Q: The target is the hypervirulence associated protein TUDOR domain-containing protein from Hymenobacter, possibly just one domain of it. The binder is a nanobody, and numbering is sequential along each chain.

Target: MSKEPRSSTFSVGQRVEASHSNPKYNQRQGPITEKVGGGVYAVRFAERTRTVAKRTVTDPAETKNFKLGSLQLVAAAQAPDGEPGAAVQGTLFG

Starting nanobody: QVQLQESGGGLVQPGGSLRLSCAASGSISGILLMGWYRQPPGKQREWVATITSGGGTNYADSVKGRFAISRDNAKNTVYLQMNDLKPEDTAVYYCNAVTRRRESWGQGTQVTVSS

In silico complex, binder last:
Amino acid sequence: MSKEPRSSTFSVGQRVEASHSNPKYNQRQGPITEKVGGGVYAVRFAERTRTVAKRTVTDPAETKNFKLGSLQLVAAAQAPDGEPGAAVQGTLFG
Amino acid sequence: QVQLQESGGGLVQPGGSLRLSCAASGSISGILLMGWYRQPPGKQREWVATITSGGGTNYADSVKGRFAISRDNAKNTVYLQMNDLKPEDTAVYYCNAVTRRRESWGQGTQVTVSS
């Protein structure tokens, strides 16, 4: 039982790109971390840098809420791994 | 920092099963969600499944009903049970963890489904 091909919802874990009038948030990508409700989703942005007039601007890591219409699915970016075999600190989901 | 190590990949016939494991180490208490992604040959990495700290699970449509993500918090490990495997499932499978500050990725484990 498949609905129409274009989804009207997102799932936690899917990666999206946000559209926003503030350059700090525009075209930023990250995973959805929560369905807030009412078509609103929390998106986790990793820290990024961009060049503006030969200066480096840092947009800090943060979670920000967006409505469905401000988000579009994207492919995951590949990132380097950390060091293997590190000592465990804490409990998973703890 | 969080480090992730995948294992359990291999060569399997269509219709077969594999179970992938992802062991987490380092500063793991801050992990909000973990998941699996895969990169088929010549394609971009795509999302497969996610498990949250509260235990909720979500799956891509292409694997729903065939794959199951689970966790063993005592072992700091997340699993991906893959059943009814198809040639289209051939990919490098990557484990992912999301914290408040960053994401971590494993090195990947190859799954090959061939007749």

Where is the site?

A: It spans strand residues, including the target's Gly13, Arg15, Pro31 and Arg44, and a long tail ending near Leu92 and Phe93. Every structure and outcome here is a computed prediction, with no experiment behind it.

Q: What do the binder edits Asn58→Tyr and Arg102→Tyr do? Asn58 in CDR2 touches the target's Ser11, while Arg102 in CDR3 has no steady partner.

A: Together they are predicted to be helpful, and this variant becomes the parent sequence. Tyr58 packs on the target's Val12, Tyr102 grazes Ala46, and the binder's Arg101 gains a salt bridge and backbone hydrogen bond with Glu47. Either edit could be responsible.

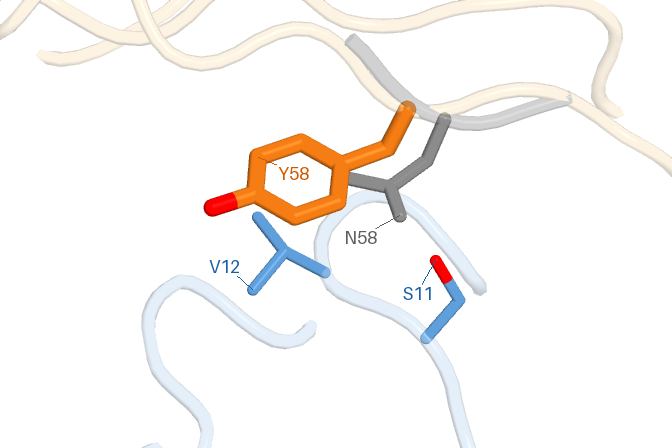
Asn58→Tyr beside Ser11 and Val12, with the old side chain gray, the new one orange and target residues blue. These views use one predicted model apiece and draw its polar contacts as dashes; the text counts only contacts that most of the models share.

Q: And Ser53→Glu with Tyr58→Arg? These CDR2 residues lie against the target's Phe93 and Val12, respectively.

A: The variant is far less likely to bind, by the model, and has no reliable pose. Charges probably suit these nonpolar partners poorly.

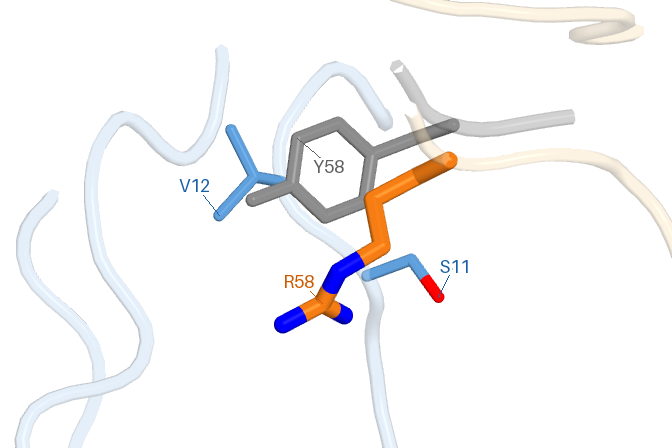
Tyr58→Arg near the target's Ser11 and Val12.

Q: Thr52 in CDR2 brushes the target's Val12 and Phe93. What about Thr52→Met?

A: It is predicted to be neutral and is not kept. Methionine reaches Val12 and Thr33, but the binder's Leu33 loses Thr33 and its Tyr37 loses Arg15, so the changes may cancel.

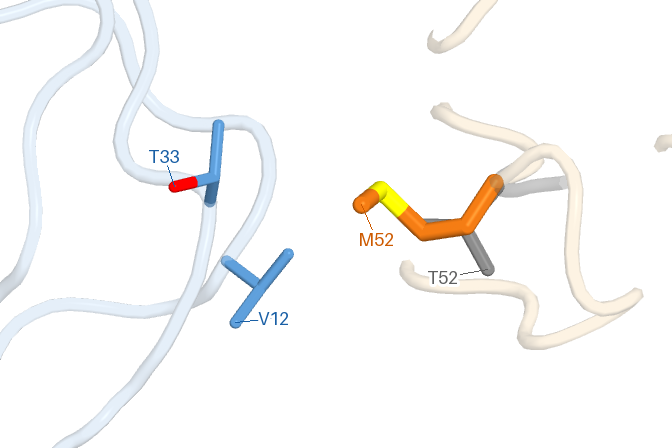
Thr52→Met with the target's Val12 and Thr33.

Q: How about Ser29→Leu with Tyr102→Ile? Ser29 in CDR1 skims the target's tail around Gln89, and Tyr102 grazes Ala46.

A: The pair is predicted to be harmless, but the parent sequence stays. Leu29 finds no steady partner, and Ile102 only brushes Ala46 and Glu83. Both positions seem peripheral.

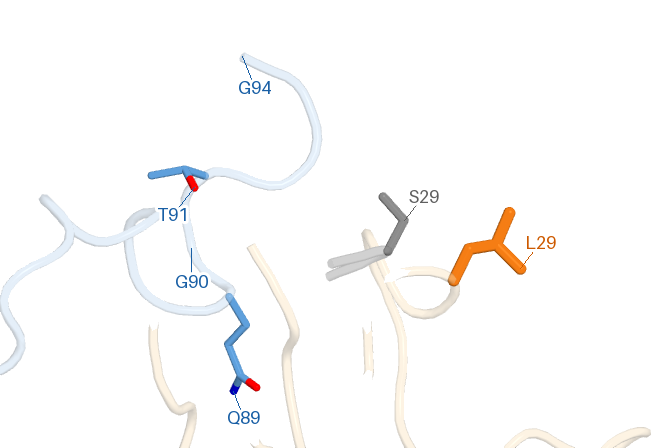
Ser29→Leu near the target's Gln89, Gly90, Thr91 and Gly94.

Q: Leu33 in CDR1 packs on the target's Thr33, and Glu103 in CDR3 forms a salt bridge with Arg15. What follows from Leu33→Ile and Glu103→Tyr?

A: They are predicted to be very harmful, leaving no dependable pose. Tyrosine cannot keep the salt bridge, though isoleucine's different branching could also matter.

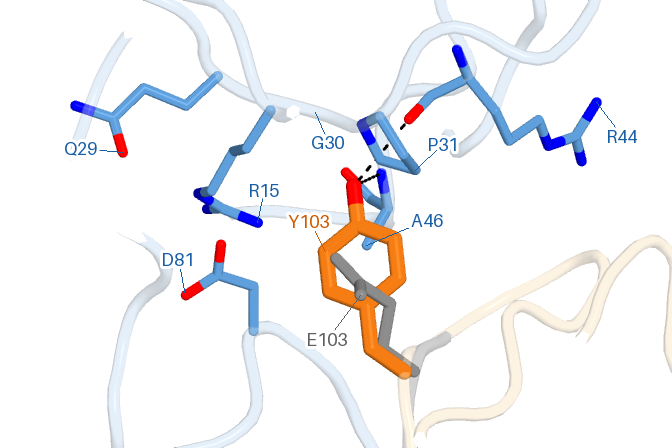
Glu103→Tyr amid target residues including Arg15, Pro31 and Arg44.

Q: What about Tyr58→Asp with Arg101→Asp? Tyr58 rests on the target's Val12, and Arg101 in CDR3 pairs with Glu47.

A: The prediction is strongly deleterious, and the model cannot place the binder confidently. Asp101 would plausibly repel Glu47, while Asp58 offers Val12 little nonpolar surface.

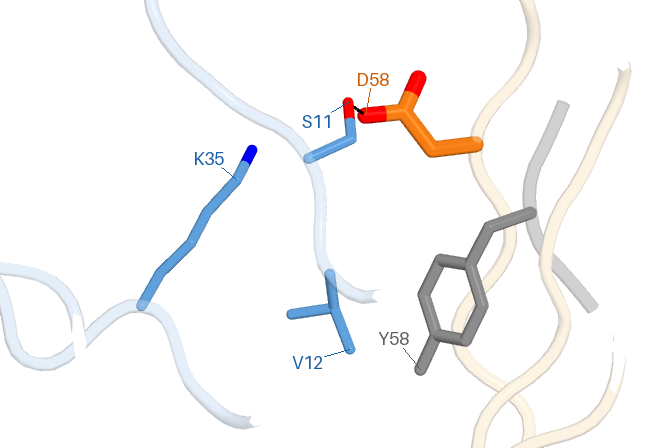
Tyr58→Asp near the target's Ser11, Val12 and Lys35.

Q: Val98 in CDR3 lightly touches the target's Pro31 and Arg44. How does Val98→His fare?

A: The variant is more likely to bind, by the model, and becomes the parent sequence. His98 packs on Pro31, perhaps because a flat ring fits against proline better than short valine does. The gain comes despite lost contacts with the target's Glu83 and Ala86.

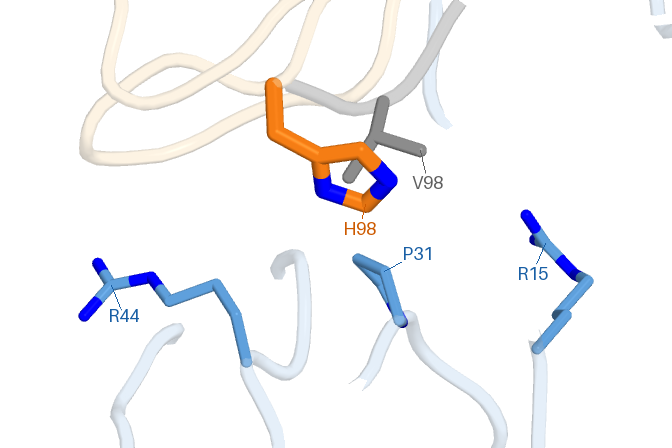
Val98→His with the target's Arg15, Pro31 and Arg44.

Q: And Thr52→Ile with Tyr58→Ile? Both old residues meet the target's Val12, Thr52 only faintly.

A: This pair is predicted to be highly deleterious, with no trustworthy pose. Isoleucine is nonpolar, so shape may matter here as much as greasiness.

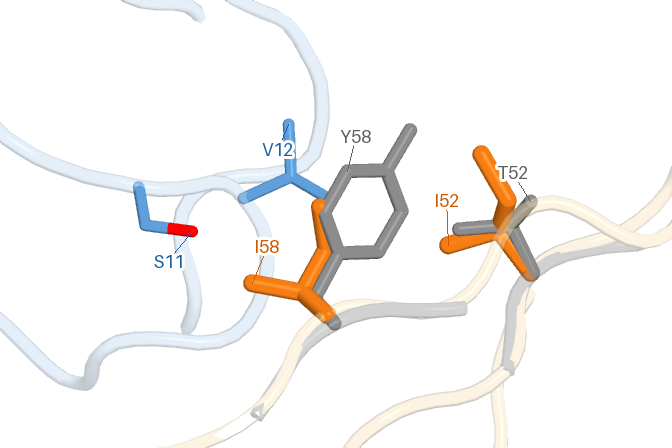
Thr52→Ile and Tyr58→Ile, overlaid on the earlier pose near the target's Ser11 and Val12.

Q: The binder's Leu33 now sits against the target's Pro31. What does Leu33→Ala do?

A: Binding becomes far less likely, by the model, and no convincing pose remains. This lone edit shows that the position matters, probably because leucine fills space that alanine leaves empty.

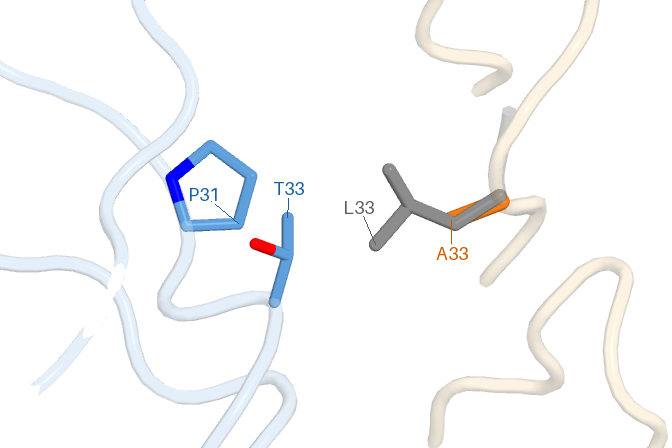
Leu33→Ala, overlaid on the earlier pose by the target's Pro31 and Thr33.

Q: What about Tyr58→His and Tyr102→Asp? Tyr58 covers the target's Val12, and Tyr102 skims Ala46 and Glu47.

A: They are predicted to be very harmful. His58 still packs on Val12 and Asp102 grazes Ala46, but the framework's Trp47 loses its hydrogen bond to the target's Gly13, and Gln44 loses Ala75. An acid near Glu47 may contribute, as may the smaller ring at 58.

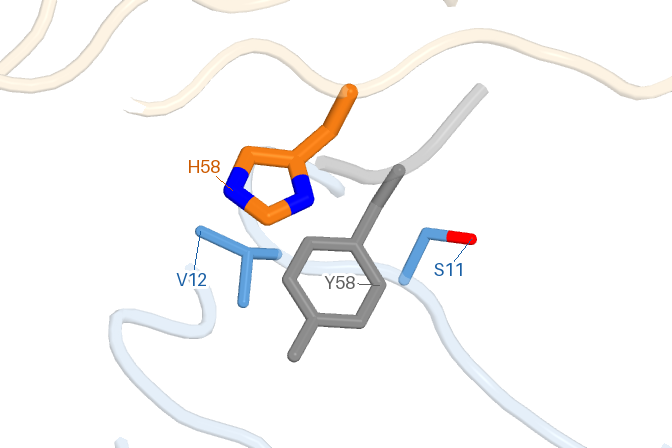
Tyr58→His beside the target's Ser11 and Val12.

Q: Thr50 in CDR2 packs on the target's Gly13, while Tyr102 brushes Ala46 and Glu47. How do Thr50→Ser and Tyr102→Val turn out?

A: The variant is less likely to bind, by the model. Ser50 only skims Val12 and Gly13, and Val102 just reaches Ala46. Smaller side chains may loosen the fit.

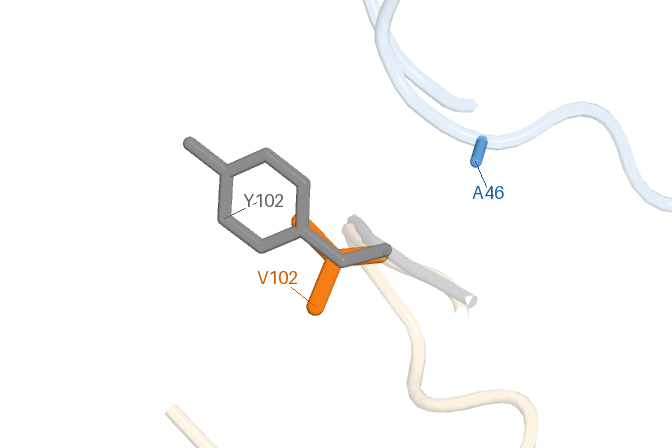
Tyr102→Val by the target's Ala46, with the old binder overlaid on the new pose.

Q: And Tyr58→Asn with Thr99→Lys? Tyr58 lies on the target's Val12, and Thr99 in CDR3 grazes Arg44.

A: The predicted effect is severely deleterious, with no credible pose. Lysine may repel Arg44, and reverting to asparagine removes the ring from Val12.

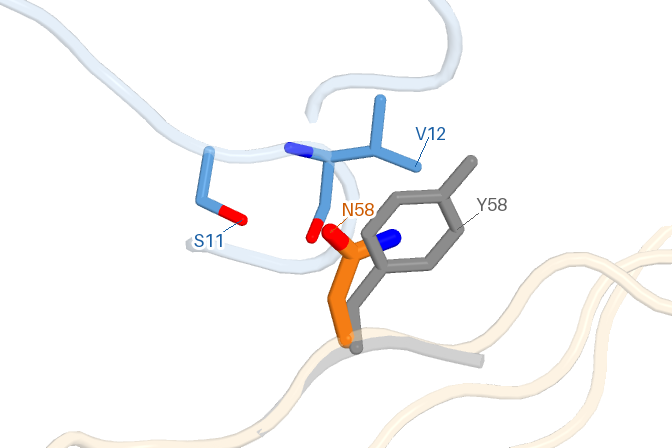
Tyr58→Asn, overlaid on the earlier pose near the target's Ser11 and Val12.

Q: What of Tyr58→Trp with Arg100→Met? Tyr58 contacts the target's Val12, and the backbone of Arg100 in CDR3 hydrogen-bonds to Arg44.

A: They are predicted to be harmful. Both contacts survive, but the pose shifts, possibly to accommodate the bulkier tryptophan.

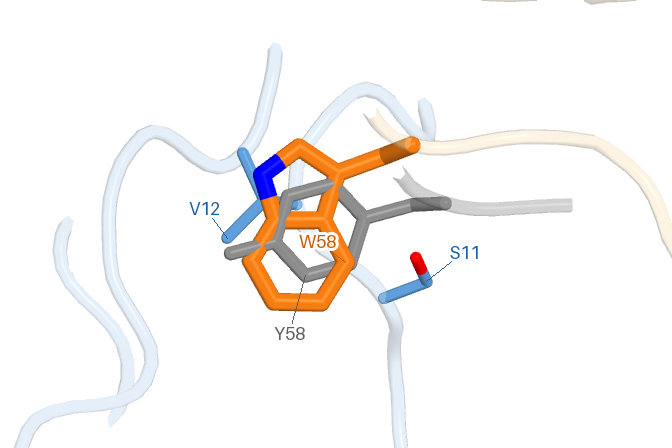
Tyr58→Trp beside the target's Ser11 and Val12.

Q: What if the same two residues, facing Val12 and Arg44, take Tyr58→Leu and Arg100→Phe?

A: That variant is much less likely to bind, by the model, and its placement is uncertain. Leucine may be a poor substitute for the ring, or phenylalanine may disturb CDR3.

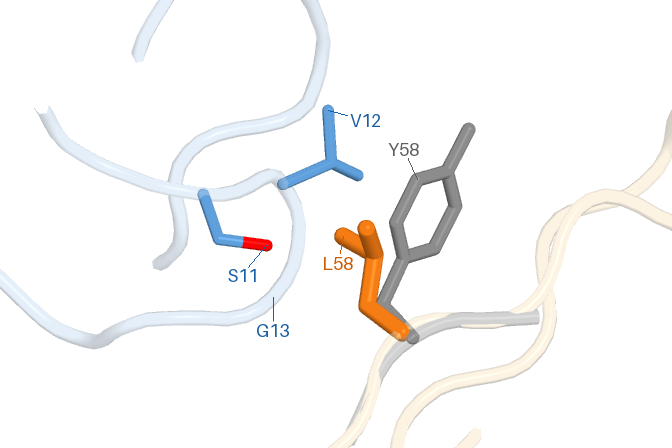
Tyr58→Leu, overlaid on the earlier pose near the target's Ser11, Val12 and Gly13.

Q: Arg101 meets the target's Glu47 through packing, a salt bridge and a backbone hydrogen bond, while Tyr102 skims Ala46 and Glu47. What about Arg101→Lys with Tyr102→Ser?

A: The pair is predicted to be deleterious. Lys101 keeps only the salt bridge, and Ser102 grazes Ala46. Some tail contacts return, but the binder's Trp47 loses its bond to Gly13. Charge alone may not replace arginine, though Ser102 could share the blame.

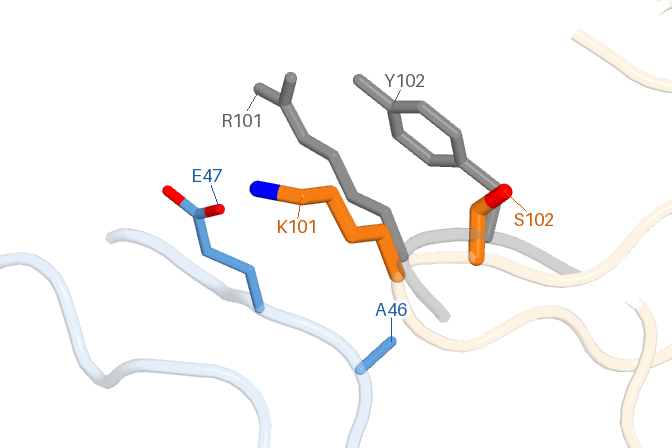
Arg101→Lys and Tyr102→Ser by the target's Ala46 and Glu47, with the old binder overlaid on the new pose.

Q: And Leu33→Asp with Tyr58→Phe, where the old residues pack on the target's Pro31 and Val12?

A: The model makes binding far less likely and offers no reliable pose. A charge against Pro31 is the likelier cause, given how alanine fares at 33, but the loss of tyrosine's hydroxyl is not tested separately.

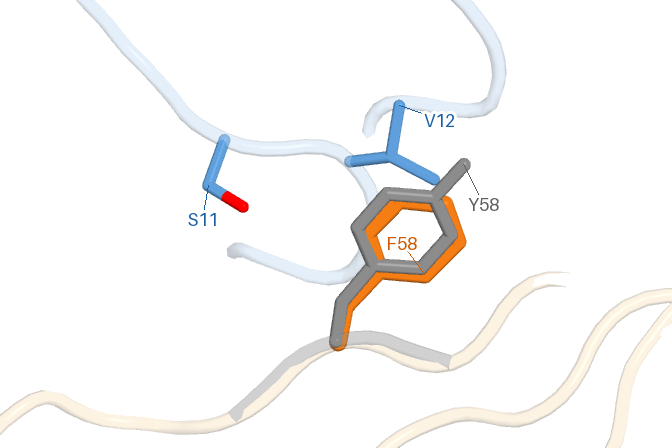
Tyr58→Phe, overlaid on the earlier pose near the target's Ser11 and Val12.

Q: Thr52 brushes the target's Val12, and Thr99 brushes Arg44. What do Thr52→Met and Thr99→Asp do together?

A: They are predicted to be beneficial, and both enter the parent sequence. Met52 packs on the target's Thr33, while the binder's Thr50 loses Gly13. Asp99 only grazes Arg44, though its negative charge may suit that neighbor. Met52 alone is neutral in an earlier parent sequence, which hints at a role for Asp99 without isolating it.

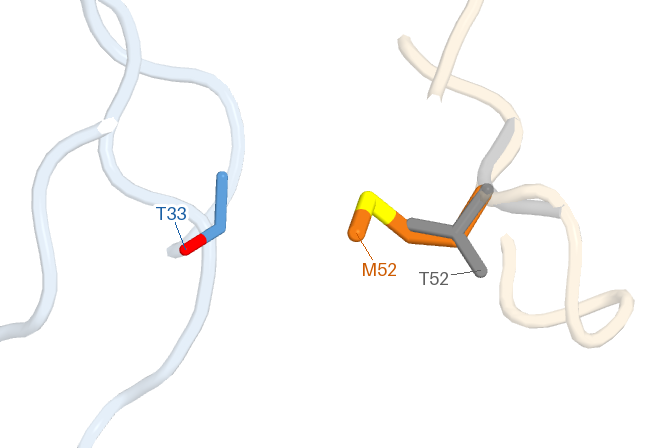
Thr52→Met by the target's Thr33, with the old binder overlaid on the new pose.

Q: Arg100 hydrogen-bonds to the target's Arg44 through its backbone. What about Arg100→Leu?

A: It is predicted to be neutral and is not carried forward. Leu100 makes the same bond, which suggests that arginine's side chain adds little.

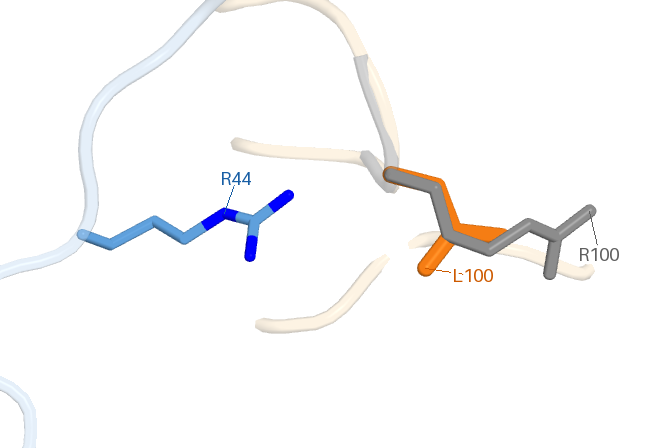
Arg100→Leu beside the target's Arg44.

Q: Which design is best overall?

A: The one carrying Thr52→Met, Asn58→Tyr, Val98→His, Thr99→Asp and Arg102→Tyr. By the model, it is far more likely to bind than the start, and its interface is predicted with confidence.

Final nanobody: QVQLQESGGGLVQPGGSLRLSCAASGSISGILLMGWYRQPPGKQREWVATIMSGGGTYYADSVKGRFAISRDNAKNTVYLQMNDLKPEDTAVYYCNAHDRRYESWGQGTQVTVSS

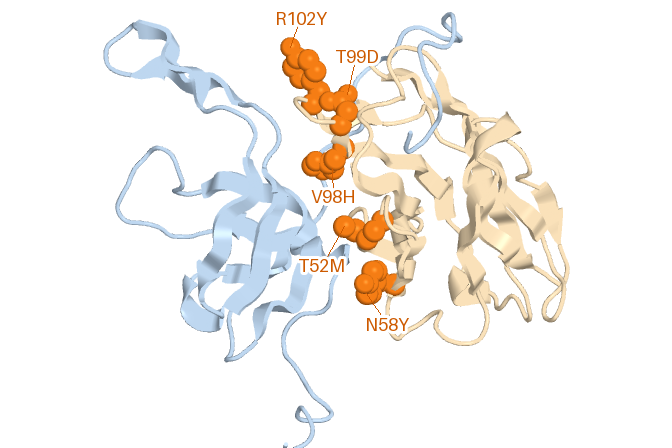
The final complex, with the target pale blue, the binder pale orange and side chains that differ from the start as orange spheres.

Q: What does this target want from a binder?

A: The predictions favor leucine at binder position 33 and histidine at 98, both against the target's Pro31, the clearest lessons from single edits. They also favor Tyr58 on Val12, Arg101 paired with Glu47 and Glu103 paired with Arg15, although that evidence comes from combined edits. Met52 by the target's Thr33 and Asp99 near Arg44 are favored as a pair.

The binder's Ile28, Ile31 and Met34 provide nonpolar packing on the tail around Leu92 and Phe93, while its Trp47 covers Val12 to Gln14 and its Trp105 meets Ala76. These go unedited, so their importance is inferred. Position 29 appears tolerant, 100 accepts leucine and 102 accepts isoleucine.

The predictions argue against shrinking Leu33, replacing Tyr58, putting charges against nonpolar patches, or placing like charges beside the target's Arg44 and Glu47.